# Editing a minibinder against a UDP N-acetylglucosamine O-acyltransferase C-terminal domain-containing protein

The surface this binder covers runs from loops bearing aromatic and aliphatic side chains, across short strands, to an arginine-rich helical region. It belongs to a UDP N-acetylglucosamine O-acyltransferase C-terminal domain-containing protein from a Gammaproteobacteria bacterium. The 92-residue minibinder meets it with two helices and a strand.

Target sequence: MAHDCVLGDDVVMANFASLAGHVRVGSHVTMAGFSGAHQFCRIGDYGFVGIYAGITRDVPPYVLVAGQPPRPRGVNVIGLRRHGFTPPQRANIERAYRTLYRKELSRAEATEIIAEAAREQPELTPMTEFLAESGRGLLR

Starting binder: MLRFTFVLEFDLDEATEEEAREIAAEYIEEIEEALEEHDDDEKEGIAEEGLGYLINKLERELGVELVSVDVESEEDDGDKDVTYTAVLRKAR

The predicted pose of the binder on its target:
Amino acid sequence: MAHDCVLGDDVVMANFASLAGHVRVGSHVTMAGFSGAHQFCRIGDYGFVGIYAGITRDVPPYVLVAGQPPRPRGVNVIGLRRHGFTPPQRANIERAYRTLYRKELSRAEATEIIAEAAREQPELTPMTEFLAESGRGLLR
Amino acid sequence: MLRFTFVLEFDLDEATEEEAREIAAEYIEEIEEALEEHDDDEKEGIAEEGLGYLINKLERELGVELVSVDVESEEDDGDKDVTYTAVLRKAR
Repeated sequence: MAHDCVLGDDVVMANFASLAGHVRVGSHVTMAGFSGAHQFCRIGDYGFVGIYAGITRDVPPYVLVAGQPPRPRGVNVIGLRRHGFTPPQRANIERAYRTLYRKELSRAEATEIIAEAAREQPELTPMTEFLAESGRGLLR
Repeated sequence: MLRFTFVLEFDLDEATEEEAREIAAEYIEEIEEALEEHDDDEKEGIAEEGLGYLINKLERELGVELVSVDVESEEDDGDKDVTYTAVLRKAR
């Protein structure tokens, strides 16, 4: 792990997973084998970075990224189930994911929709807070 | 039809390999449940997520480490098969 990284609780880093400098990692994040994060990236709570995935952009909360090059592949469904998210909560999170990545909306448009939903769906608050901060831009 | 196959290749003793198979069987059930709840567009991600969790469990419980993962896919007449081959060895 390089210098000046900040990690939340219960972060799992598998064999040869690595962080460059100034990486911010949320709670309950999994960095799978041989994965990596470029300096100044942010990985939100419950994010999942897949095997061999080297990210150079921010990964929002709950989002699974995988492949070479890494792409968003959905939500960290297995992780959410293991952490006791209810079926309605998981459905709400998946809908927010699709709003952010599948509806051809700008980041600003998607953020506004997700923030409005978060008023009644508090499990979305980590995502709204993440999207409100500056970073390296979202991984796409 | 979309099918995922996980191949685990070990250089381990027989007792450790059997334990690995037991762990894998549990994780395969979990992965299958998640796959059934999702559309095909999301299933490859879930498979990779599940494989990642399985490999992490094997490393922690059995003292093994991931050497490599290879991914092959074949499509034929609307059927798609994706095979993940993970090579694991005893940790140094």

All structures here are modeled, and every binding outcome is a prediction drawn from them, not a measurement. Each mutant is made by editing the parent sequence, meaning the best binder so far.

1. What do A34->V in helix 1 and E49->M in helix 2 do? Predicted binding is improved, and both edits enter the parent sequence. V34 rests against target V77 and R81, which alanine only grazes. M49 gives up glutamate's hydrogen bonds to the target backbone but stays against target F48, L64, N76 and I78. Both edits plausibly suit this largely nonpolar patch, though their shares cannot be separated.

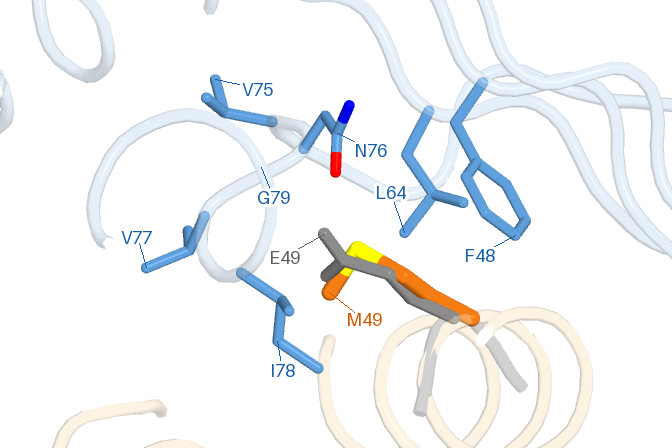
E49->M is shown with the old side chain gray, the new one orange, and target residues including F48, L64, N76 and I78 blue. The close-ups each come from a single predicted structure, whose polar contacts are dashed; the text goes by what most predictions agree on, which may be fewer bonds.

2. How does the binder respond to H38->M in a loop and E48->F in helix 2? The predicted effect is negative. M38 keeps contact with target V77 but loses the hydrogen bond to target E94. The new phenylalanine lies against target I51, A66, G67 and R73, so added packing does not guarantee a better design.

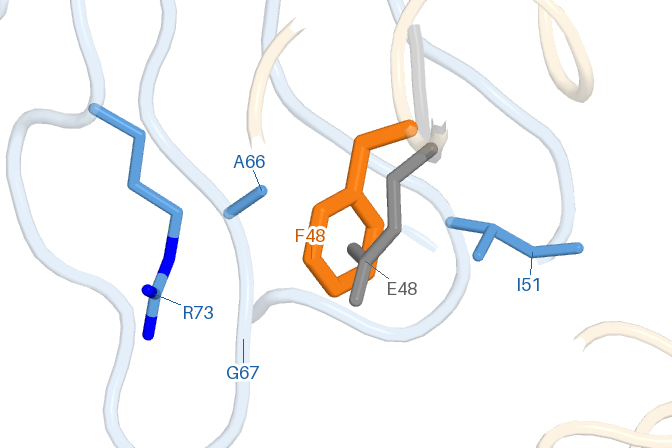
E48->F is shown with target I51, A66, G67 and R73.

3. What happens with E48->M and M49->Q, neighbors in helix 2? Predicted binding is greatly reduced, and the mutant cannot be reliably placed on the target. Glutamine would put a polar amide where methionine meets target F48, L64 and I78, a possible cause that this pairing does not isolate.

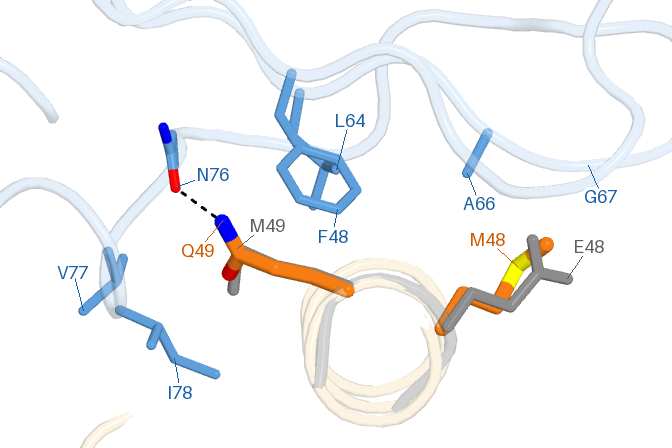
M49->Q and E48->M appear near target F48, L64, A66 and I78.

4. What comes of D41->T, I46->L and L51->V, all in helix 2? Predicted binding is reduced. T41 loses aspartate's salt bridge to target R102, L46 only brushes the target, and V51 still meets target I51. The missing charge pair is the most visible loss and may contribute.

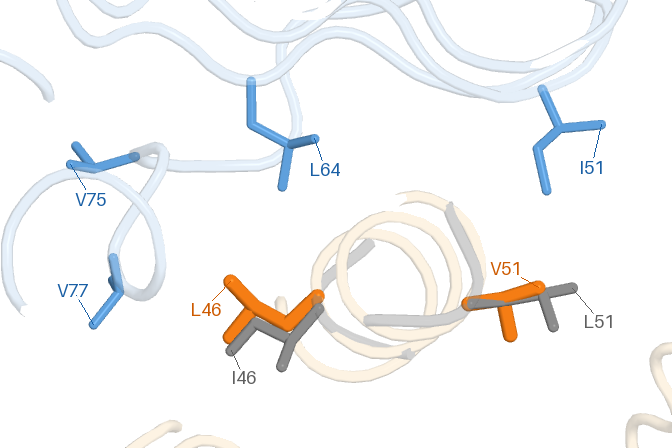
I46->L and L51->V are drawn with target I51, L64, V75 and V77.

5. How do D13->P in a loop and E42->D in helix 2 fare? The predicted effect is positive, and both are carried forward. The shorter D42 keeps the salt bridge to target R102 without sitting close to target E94, which may ease repulsion, although binder D41 loses its own bridge to that arginine. P13 has no lasting target contact but could stiffen its loop.

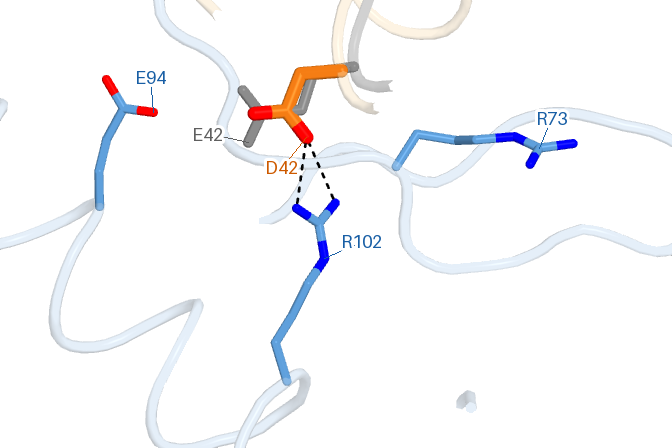
E42->D is shown among target R73, E94 and R102.

6. What follows from G45->H and E59->P in helix 2? The predicted effect is strongly negative, with no dependable model of the complex. In the parent sequence, G45 just reaches target L64 and R73, and E59 hydrogen-bonds to the backbone of target N15. Histidine may crowd the first site, while proline cannot make that bond and may distort the helix.

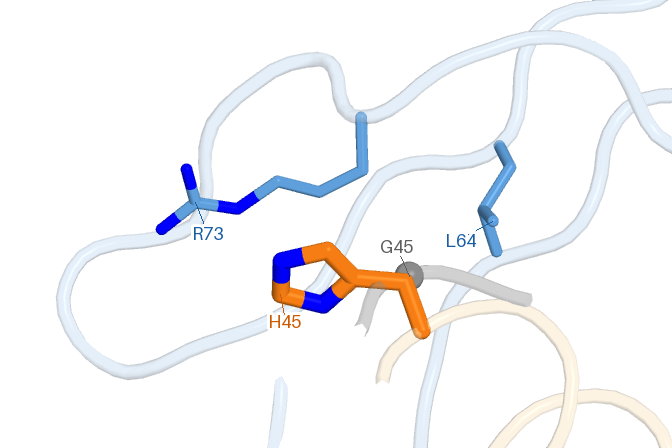
G45->H appears beside target L64 and R73.

7. What about G45->V in helix 2, with E65->D and L66->S in strand 2? Predicted binding is sharply reduced, and the mutant's placement is uncertain. In the parent sequence, E65 leans on target N15 and L66 on target F34. Shortening both could remove that support, and valine may fit poorly in glycine's space.

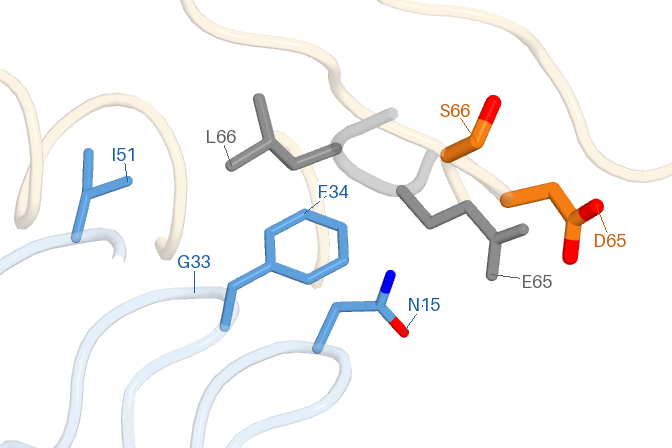
L66->S and E65->D, laid onto the parent sequence's pose, are shown with target N15, G33, F34 and I51.

8. What do E36->A in helix 1 and K80->E in strand 3 change? Predicted binding is reduced. Neither position holds a steady target contact before or after. Elsewhere, binder D42 loses its bridge to target R102 and binder D41 nears the like-charged target E94, while binder E37 gains a bridge to target R90. Any effect is presumably indirect.

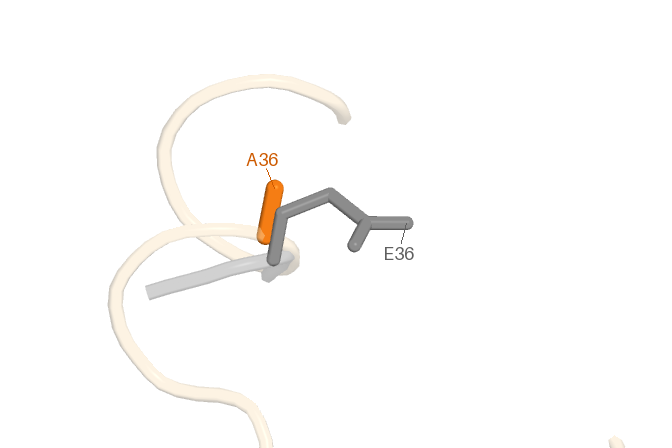
E36->A is shown with no target residue near enough to draw.

9. How does a mutant with E59->R in helix 2 and V69->F in strand 2 compare? Predicted binding is essentially unchanged, and the parent sequence stays. R59 trades a hydrogen bond to target N15 for contact with target A14. F69 adds packing against target Y52, but binder L51 loses touch with target I51. Gains and losses may cancel.

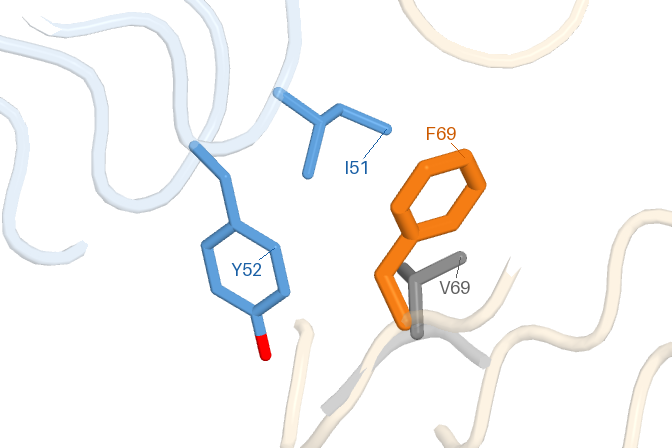
V69->F is drawn beside target I51 and Y52.

10. What results from G45->T and Y53->H in helix 2? The predicted effect is negative. T45 settles against target L64 and R73, so a side chain can fit there. H53 retains the hydrogen bond to target N76 and contact with target F48 and I78, but packs less against that asparagine. Binder D42 also loses its bridge to target R102, and either loss could matter.

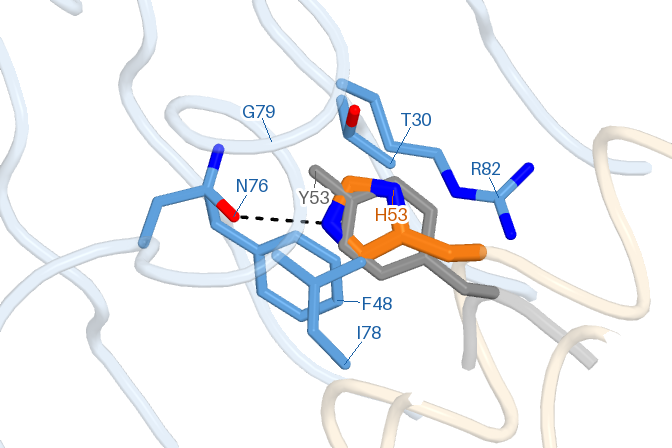
Y53->H is shown with target F48, N76, I78 and R82.

11. Where do M49->F in helix 2 and E65->H in strand 2 lead? Predicted binding is greatly reduced, and no trustworthy arrangement emerges. A rigid ring may not fit among target F48, L64, N76 and I78 as flexible methionine does. The second edit could also disturb the contact with target N15.

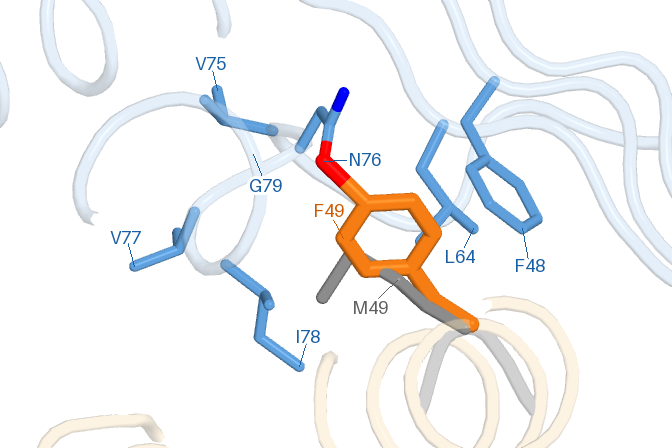
M49->F appears among target F48, L64, N76 and I78.

12. What is the effect of V7->I in strand 1, with E19->K and L35->Q in helix 1? Predicted binding is improved, and all three join the parent sequence. None touches the target consistently, before or after. Binder Y53 gains contact with target R82, while binder E59 and E65 let go of target N15. These contacts do not clearly explain the gain.

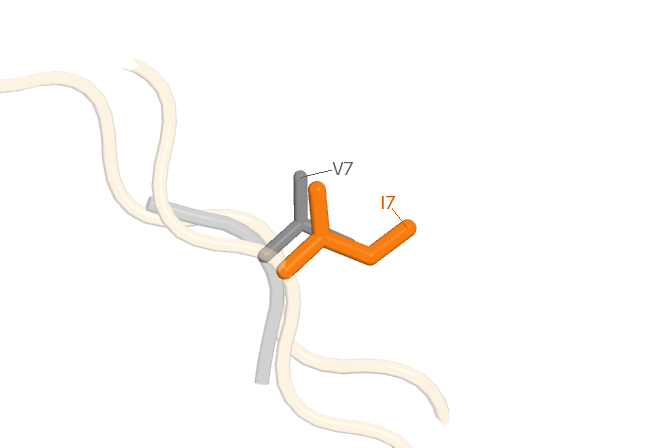
V7->I is shown with no target residue in drawing range.

13. How do the loop edit H38->N and the helix 2 edit Y53->L turn out? The predicted effect is strongly negative. N38 loses histidine's contacts with target V77 and E94, including the hydrogen bond. L53 still meets target F48 and I78 but neither bonds to target N76 nor reaches target R82. The remaining nonpolar contact appears insufficient to offset these combined losses.

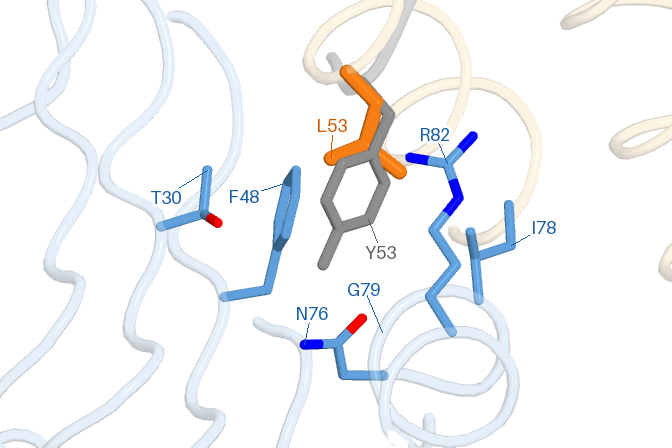
Y53->L is drawn with target F48, N76, I78 and R82.

14. What happens when helix 1 takes E22->A and E36->A? Predicted binding is about unchanged, and neither edit is kept. Neither position engages the target steadily. E36->A also occurs in mutant 8, which hints that K80->E is the costly edit there, though the parent sequences differ.

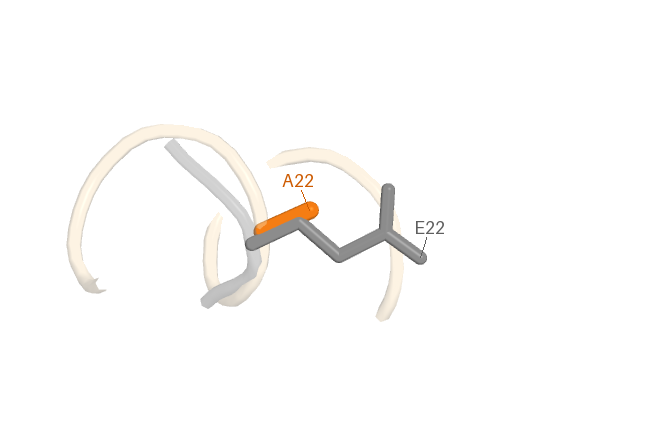
E22->A is shown without any nearby target residue.

15. What does E30->D in helix 1 do alongside Y53->L in helix 2? Predicted binding is much reduced, leaving no reliable picture of the complex. In the parent sequence, E30 and Y53 both contact target I78 and R82. Aspartate may be too short for the salt bridge to that arginine. Y53->L is shared with mutant 13, making it a suspect, but it is not tested alone.

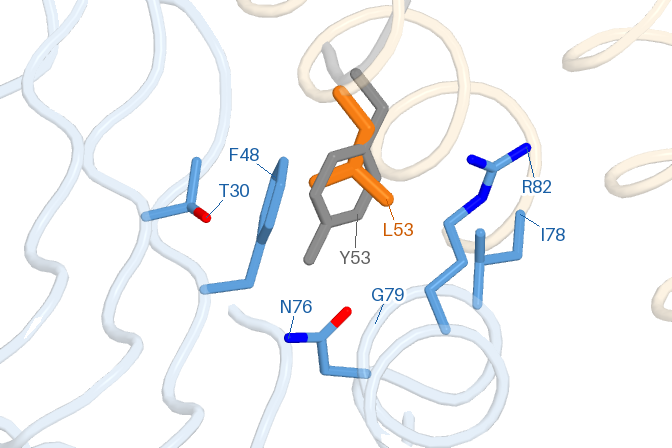
Y53->L appears near target F48, N76, I78 and R82.

16. How does the design fare with E30->R in helix 1 and I55->P in helix 2? The predicted effect is strongly negative, and the binding position is unresolved. Arginine would replace the salt bridge to target R82 with like charges. Binder I55 only skims target I51, so proline there would more likely act by bending the helix.

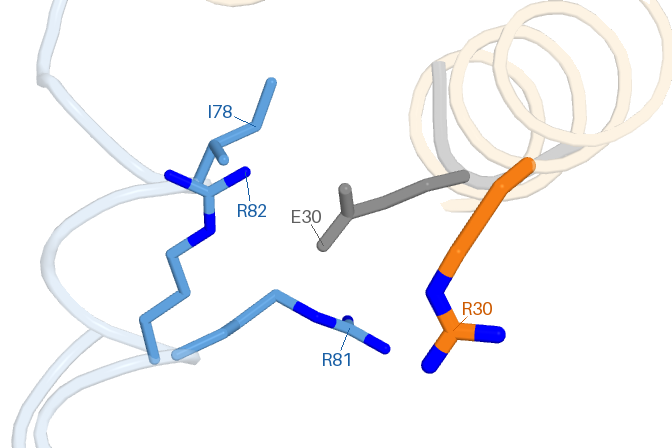
E30->R is shown with target I78, R81 and R82.

17. What do Y53->V in helix 2 and S68->W in strand 2 bring? Predicted binding is steeply reduced, with no credible placement on the target. Valine lacks tyrosine's reach and its hydroxyl for bonding to target N76. Tryptophan adds bulk where serine scarcely meets target Y52. Either edit could be responsible.

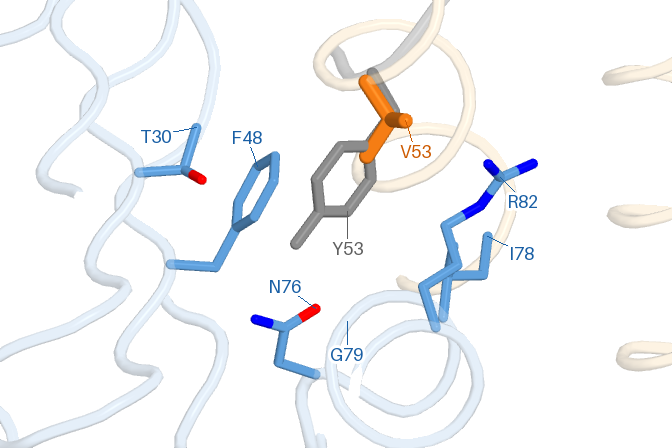
Y53->V is drawn among target F48, N76, I78 and R82.

The best design is mutant 12, whose predicted binding is greatly improved over the start and whose interface is modeled with confidence. It carries V7->I, D13->P, E19->K, A34->V, L35->Q, E42->D and E49->M.

Final binder: MLRFTFILEFDLPEATEEKAREIAAEYIEEIEEVQEEHDDDDKEGIAEMGLGYLINKLERELGVELVSVDVESEEDDGDKDVTYTAVLRKAR

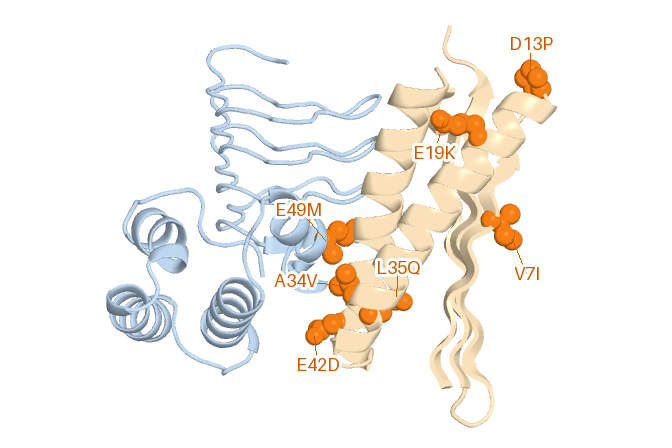
The final complex shows the target in pale blue and the binder in pale orange, with side chains that differ from the start as orange spheres.

For this target, the predictions favor a nonpolar center built on binder M49 and Y53. Flexible methionine fits against target F48, L64 and I78, while tyrosine combines ring packing with a hydrogen bond to target N76. Aliphatic side chains extend the patch: binder V34 on target V77, binder L51 and V69 on target I51, and binder L66 on target F34.

Around that center, they favor acids facing the target's arginines: binder E30 with target R82, binder E33 with target R81, binder E44 and E48 with target R73, and a short binder D42 with target R102. Target E94 appears better served by a hydrogen bond from binder H38 than by a nearby acid.

The predictions disfavor mutants that replace binder H38, G45, M49 or Y53, shorten or reverse the charge of binder E30, or put proline in helix 2. Because every mutant combines edits, each of these preferences is an inference.